# Substitutions in a minibinder against Tilletia tubulin-specific chaperone A

Target, tubulin-specific chaperone A from Tilletia: MSFTQASDSGSQNTRAQDSFDLVRRLGDVVLKKQVVKRKEISGQVEALSAKLKTETDALCQEAKQKAHDMRSTHLHTMQSLKDNLATELERLLDCLEMIQDNFATAEATILASGGAGSSVGASAETLNLDMDELVKRAEALTQADVKLLREGKFTYDDIKEA

Starting binder: MSEAEEERREAEERAEEYRRQAIEVLREAEEALDRAIEQVDPRMILFERAAIVLRDAARGIREKAEEGVLSGARNLLRKVADYAERLLEEDER

A model of the two together, with the target as the first chain:
């Protein structure tokens, strides 16, 4: 601003200065409204961001809980299947033991009758199944499932409990 | 000695009946193990292997029993059971 007009002006110059002062005041009002609006929008963005964070965290916790429950159910199912298998195996071994004991009793009667040439097929060490071959076959038969698991192609049906 | 021959004959019939009972028990075990294998989740690979080894052992023993050979069946199945149990223990971890 020129100091000549501000210091010694009459009423005409004061009127011009008043008009500039009015425009300046209106500009200040507009700027204040912009600041208030910007603060309001920033607050709304922060509130939305906090809400999204809360909802995202809740979804993550829910997913973690479901994964934990699925692992717990799988472990329980696996333990139940193992117990059932062990029980069935014990029953099979007990049945075979009883059958072999009865077989031995019958054999003793046949021998006491002087018959060594019995048609009974009870003979020690004639059963020759190779356990290593059984193991290799089981490994081969499960190889496809190992490959599916490594490639991540197992289904998500385990999540549906079907 | 007709009494001795009759006793021998009855013992042979009993032994044959016991062989048939073993075959039936093994067949039932095969069917139960087949069902377990069919229901296995792919993530239970070691359980699947254990069930397959047991089923194949039971089948092999049954086939030999049908040929008249039963000696050593219990010993083999016990060895296979020990292996299967070790697999199931590893699958837990």
């Amino acid at each position: 601003m020129s100091f000549t007009q501000a210091s010694d002006s009459g009423s005409q110059n004061t009127r011009a200065q008043d008009s500039f002062d009015l425009v300046r005041r209106l500009g200040d009002v507009v700027l204040k409204k912009q600041v208030v609006k910007r603060k309001e929008i920033s607050g709304q963005v922060e509130a939305l961001s906090a809400k999204l964070k809360t909802e995202t965290d809740a979804l993550c916790q829910e997913a973690k809980q479901k994964a934990h429950d699925m692992r717990s159910t799988h472990l329980h199912t696996m333990q139940s299947l193992k117990d059932n298998l062990a029980t069935e195996l014990e029953r099979l071994l007990d049945c075979l033991e009883m059958i072999q004991d009865n077989f031995a009793t019958a054999e003793a009667t046949i021998l006491a009758s002087g018959g060594a040439g019995s048609s009974v097929g009870a003979s020690a060490e004639t059963l020759n199944l190779d356990m290593d071959e059984l193991v290799k076959r089981a490994e081969a038969l499960t190889q496809a499932d190992v490959k599916l698991l490594r490639e991540g192609k197992f289904t998500y049906d385990d999540i549906k409990e079907a | 000695m007709s009494e001795a021959e009759e006793e021998r004959r009855e013992a042979e019939e009993r032994a044959e009946e016991y062989r048939r009972q073993a075959i039936e028990v093994l067949r039932e075990a095969e069917e139960a193990l087949d069902r377990a294998i069919e229901q296995v989740d792919p993530r239970m690979i070691l359980f699947e292997r254990a069930a397959i080894v047991l089923r194949d052992a039971a089948r092999g023993i049954r086939e030999k029993a049908e040929e008249g050979v039963l000696s050593g069946a219990r010993n083999l199945l016990r060895k296979v059971a020990d292996y299967a149990e070790r697999l199931l223990e590893e699958d837990e971890r």

All structures and binding effects here are model predictions, not experimental findings.

## V53→D

Per the model, V53→D probably lowers affinity sharply against the reference, meaning the best design so far, here the starting binder. V53, in binder helix 2, rests against target A138, while the aspartate design cannot be placed with confidence. Burying a charge against a nonpolar surface is the likely cost.

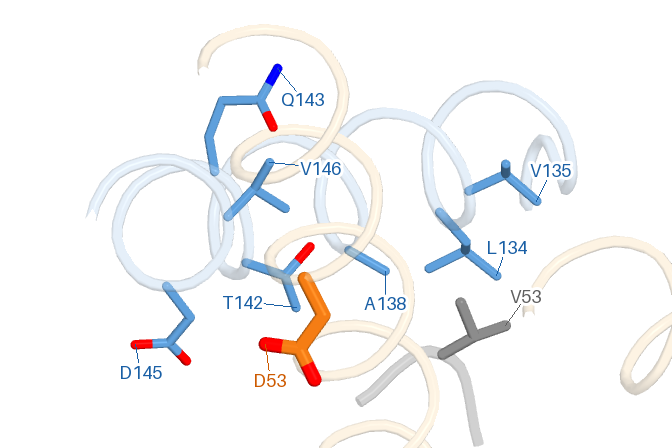
V53→D overlaid on the reference pose near target L134, V135 and A138, with the old side chain gray, the new one orange and target residues blue. Dashes in these pictures mark polar contacts in a single prediction; some don't hold up in repeat predictions, and the text doesn't count them.

## A22→E

With A22→E, the binder is predicted to be looser than the reference. The helix 1 alanine sits against target I99, and no reliable arrangement emerges with glutamate. A longer, charged side chain probably suits this hydrophobic neighbor poorly.

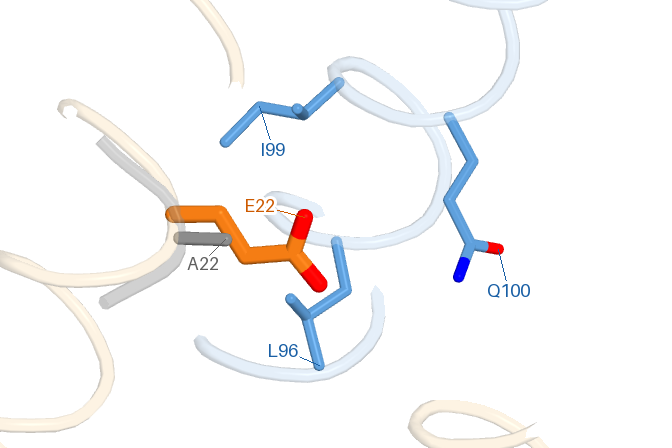
A22→E beside target L96, I99 and Q100.

## D41→E

Carrying D41→E, the binder is expected to bind far less readily. D41 lies in a binder loop and only grazes target H74, yet adding one methylene leaves the binding mode uncertain. The contacts do not explain so large a loss.

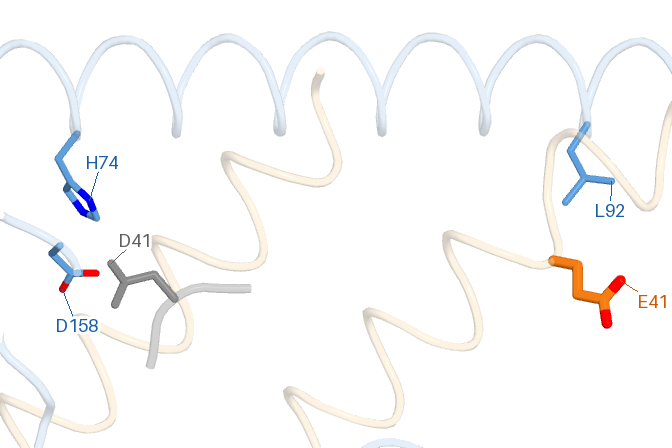
D41→E overlaid on the reference pose, with target H74, L92 and D158.

## R43→K

Our model estimates that R43→K leaves binding about unchanged, so the reference stays. The loop arginine lies against target L149 and F154, whereas lysine only brushes target H74 and L149. Binder V53 gains contact with target L134 and V135, which may offset the lighter packing.

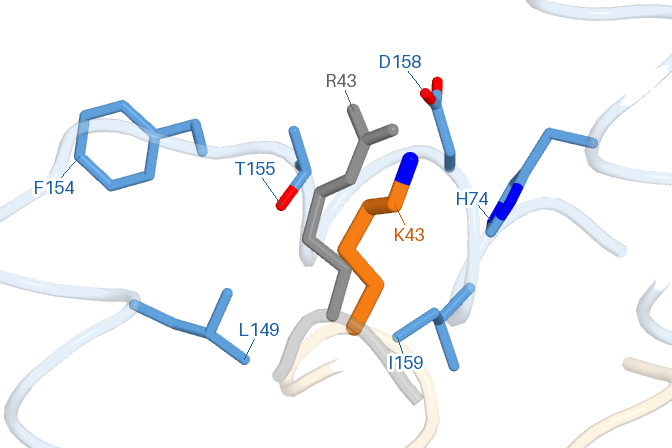
R43→K near target H74, L149 and F154.

## L76→A

According to the model, L76→A probably boosts affinity greatly, and this design becomes the reference. Both side chains touch target L129 from binder helix 3. With alanine, binder I61 also reaches that leucine and binder L70 meets target F103, although helix 1 gives up contacts with target I99, I110 and V120. The smaller side chain may let the target loop carrying L129 settle closer.

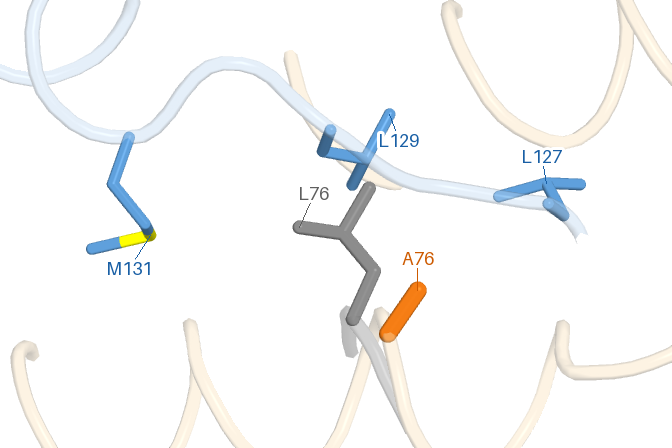
L76→A beside target L127, L129 and M131.

## L70→I

The L70→I design is modelled as much looser than the new reference. The loop residue trades target F103 for I99 and the binder shifts, with helix 1 gaining contacts at target A106 and S118 but losing some at T109, I110 and S113. Isoleucine branches nearer the backbone and may be unable to reproduce the leucine's fit.

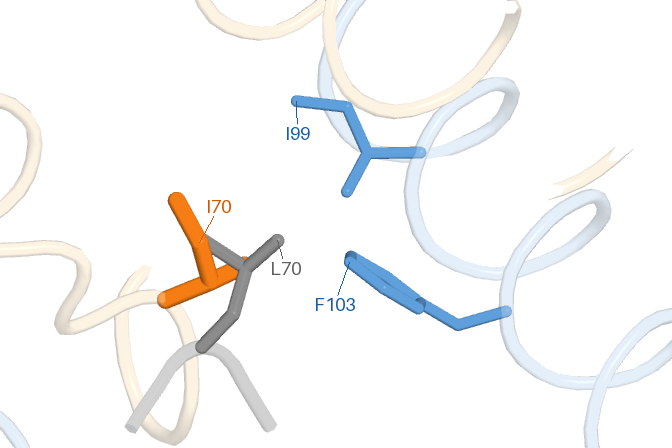
L70→I with target I99 and F103.

## F47→L

With F47→L, the binder is predicted to engage the target much less readily. In helix 2, the phenylalanine spans target L81, K82 and L85, while leucine only skims the last of these. Leucine keeps the hydrophobic character but apparently lacks the ring's reach.

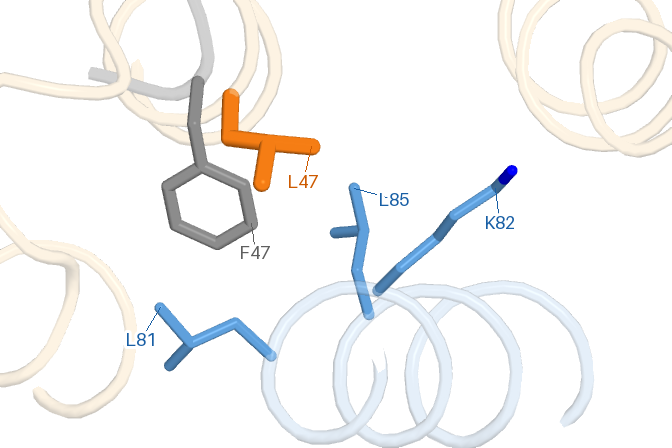
F47→L facing target L81, K82 and L85.

## V69→P

Our model estimates that V69→P greatly diminishes binding. The binder's loop valine lies against target E125 and L127, and the proline design has no dependable placement. Proline restricts the backbone and removes an amide hydrogen, either of which could distort this meeting of two loops.

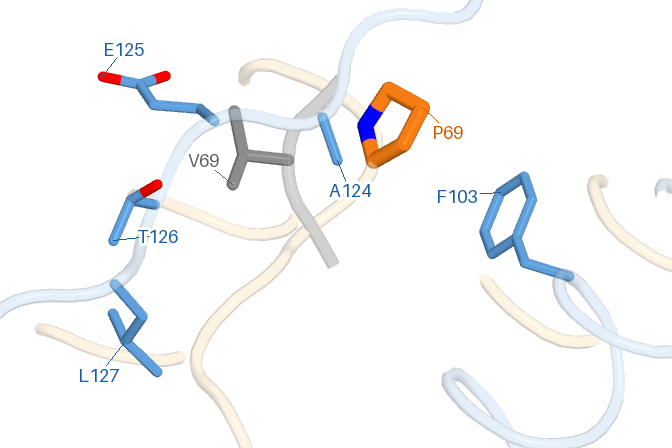
V69→P near target E125, T126 and L127.

## V80→Y

Per the model, V80→Y probably causes a steep fall in affinity. V80, in helix 3, contacts target M131, and with tyrosine the model settles on no clear complex. The space is plausibly too tight for a large aromatic ring.

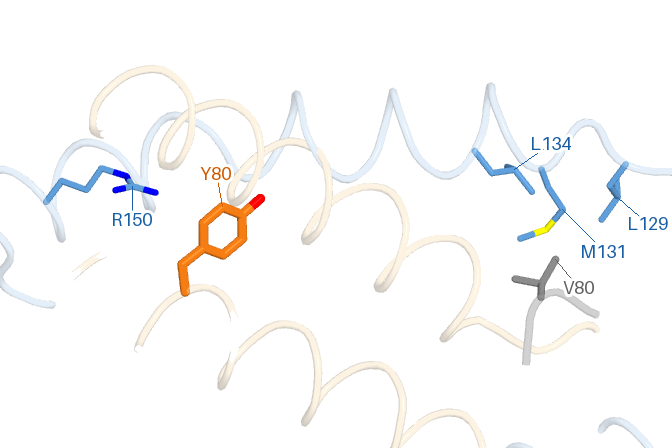
V80→Y overlaid on the reference pose near target L129, M131 and L134.

## D91→L

D91→L gives a binder computed to be far looser than the reference. The helix 3 aspartate forms a salt bridge with target K82, while the leucine design cannot be positioned reliably. Leucine cannot pair with a charge, which may account for the loss.

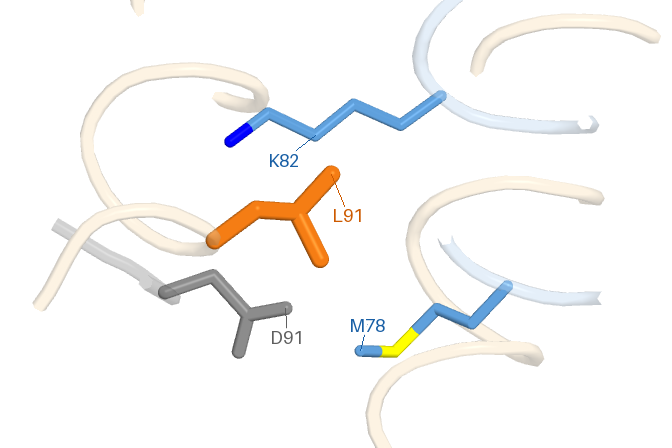
D91→L with target M78 and K82.

## F47→Y

Bearing F47→Y, the binder is expected to bind far less readily. Tyrosine keeps target K82 but exchanges L81 and L85 for M78, and binder helix 1 loses contacts with target I99, F103 and I110. The added hydroxyl may steer the ring away from the leucines, suggesting that this patch needs a ring without a polar tip.

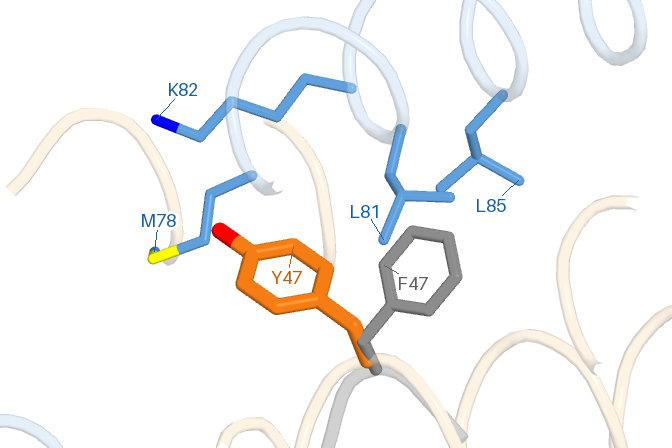
F47→Y among target M78, L81, K82 and L85.

## E48→T

Our model estimates that E48→T weakens binding severely. The helix 2 glutamate rests on target T142, close to the like charge of target D145. Threonine removes that repulsion but hardly reaches T142, and several helix 1 contacts disappear. Losing side-chain length seems to cost more than neutralizing the charge gains.

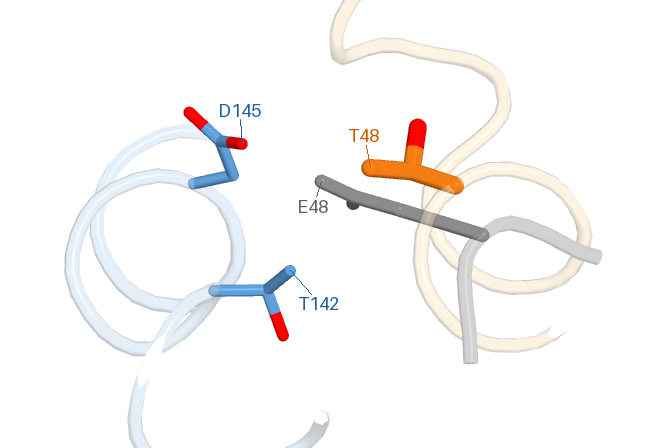
E48→T beside target T142 and D145.

## R43→Y

By the model's account, R43→Y probably lowers affinity substantially. In the current reference, the arginine contacts target F154, and tyrosine yields no trustworthy pose. Since lysine is tolerated in the starting binder, this loop may prefer a flexible, positive side chain to a rigid ring.

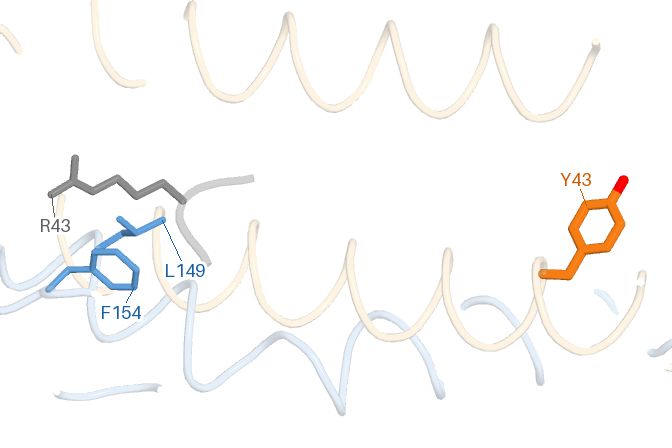
R43→Y overlaid on the reference pose near target L149 and F154.

## A57→E

The A57→E design is predicted to hold the target far more loosely than the reference. The helix 2 alanine lightly touches target L129 and L134, and the glutamate complex is poorly defined. Whatever room lies between these leucines is probably too small or too nonpolar for a carboxylate.

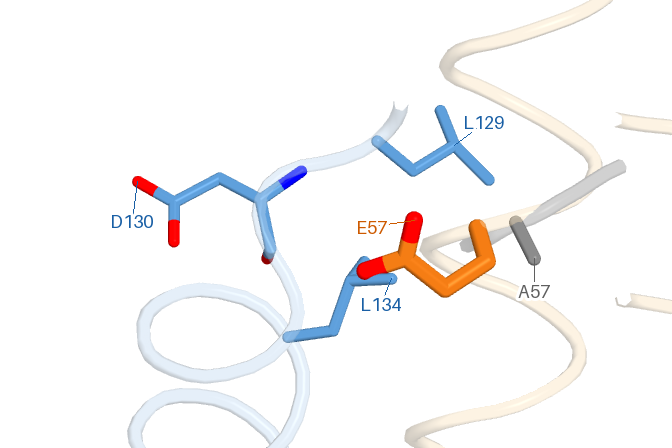
A57→E overlaid on the reference pose near target L129, D130 and L134.

## L77→A

With L77→A, the modelled binder takes up the target much less readily. The helix 3 leucine nestles against target L92 and L93, whereas alanine makes only glancing contact with target L96. The binder shifts and sheds helix 1 contacts. Unlike its neighbor at position 76, this leucine appears to supply bulk that seats the binder.

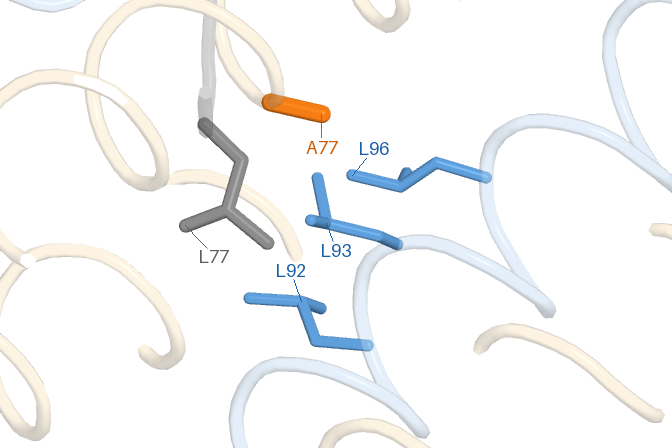
L77→A facing target L92, L93 and L96.

## E16→S

Our model estimates that E16→S does not appreciably change binding, and it is not carried forward. Neither residue at this helix 1 position keeps a steady contact with the target, which fits the neutral result.

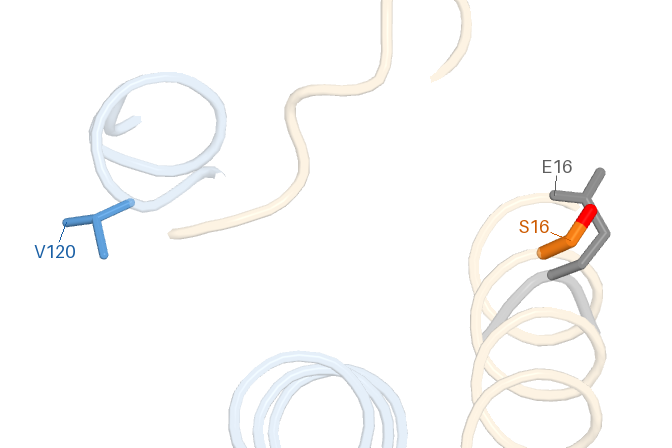
E16→S with target V120.

## E48→K

Per the model, E48→K probably boosts affinity, and it joins L76→A in the reference. Lysine keeps the packing against target T142 and replaces the repulsion from target D145 with a salt bridge. Elsewhere, binder A11 regains target I110, and the backbone of binder L88 hydrogen-bonds to target K82. Read alongside threonine, this suggests that length preserves the packing while positive charge adds attraction.

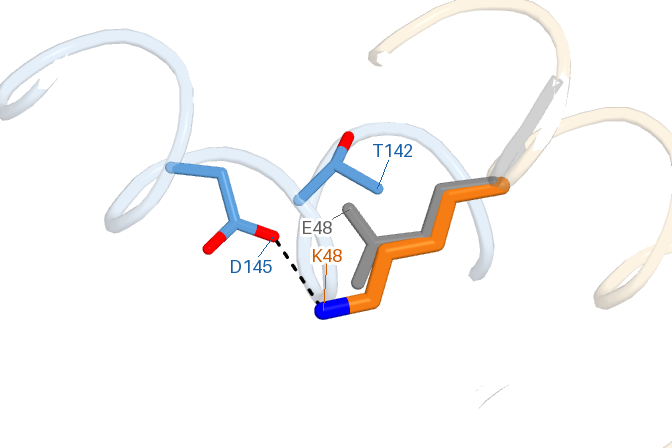
E48→K beside target T142 and D145.

## G60→S

With G60→S, the binder is predicted to be on par with the reference, which keeps its glycine. Either residue in helix 2 only grazes target L129. The hydrogen bond from binder L88 to target K82 disappears without evident cost.

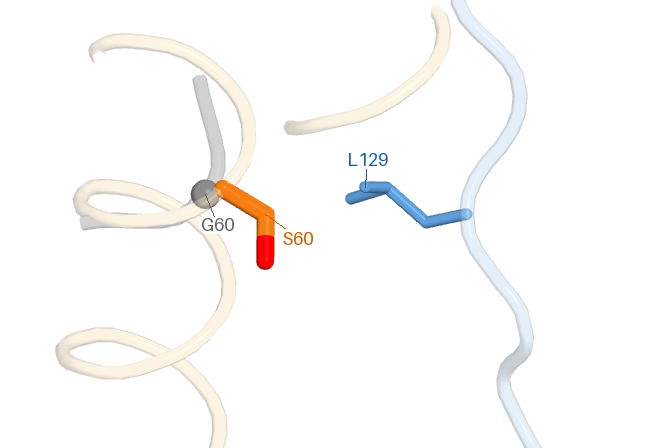
G60→S near target L129.

## L76→A with E48→K

The best design overall carries L76→A and E48→K. It is predicted to bind far better than the starting binder, with a confidently modelled interface.

Final binder: MSEAEEERREAEERAEEYRRQAIEVLREAEEALDRAIEQVDPRMILFKRAAIVLRDAARGIREKAEEGVLSGARNALRKVADYAERLLEEDER

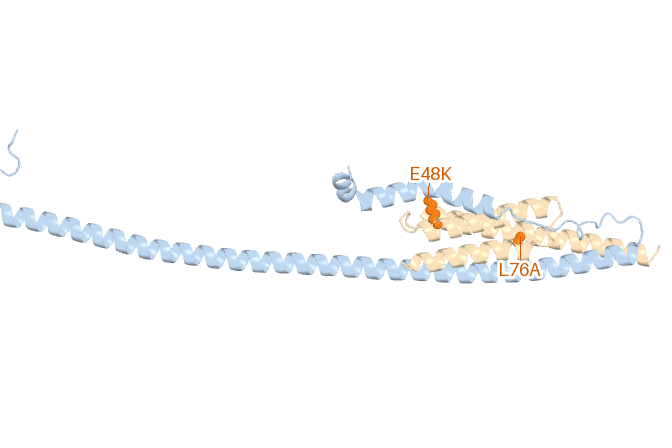
The final complex, with the target pale blue, the binder pale orange, and binder A76 and K48 as orange spheres.

## What the target wants from a binder

The predictions favor closely fitted hydrophobic side chains against the target's helices: binder F47 on target L81, K82 and L85, binder L77 on target L92, L93 and L96, and binder L70 on target F103. Around target L127, L129 and M131, they favor compact nonpolar residues, namely alanine at binder positions 57 and 76 and valine at 69 and 80.

Among the charged positions, they favor a long, positive side chain at binder 48, reaching target T142 and D145, and aspartate at binder 91, near target K82. Binder 43 accepts arginine or lysine, while 16 and 60 tolerate serine without predicted gain.

The predictions disfavor acidic residues at binder 22, 53 and 57, tyrosine at 43 and 80, proline at 69, and shortened side chains at 48 and 77. Chemical similarity is no guarantee either, as D41→E, L70→I and F47→Y each bring a large predicted loss.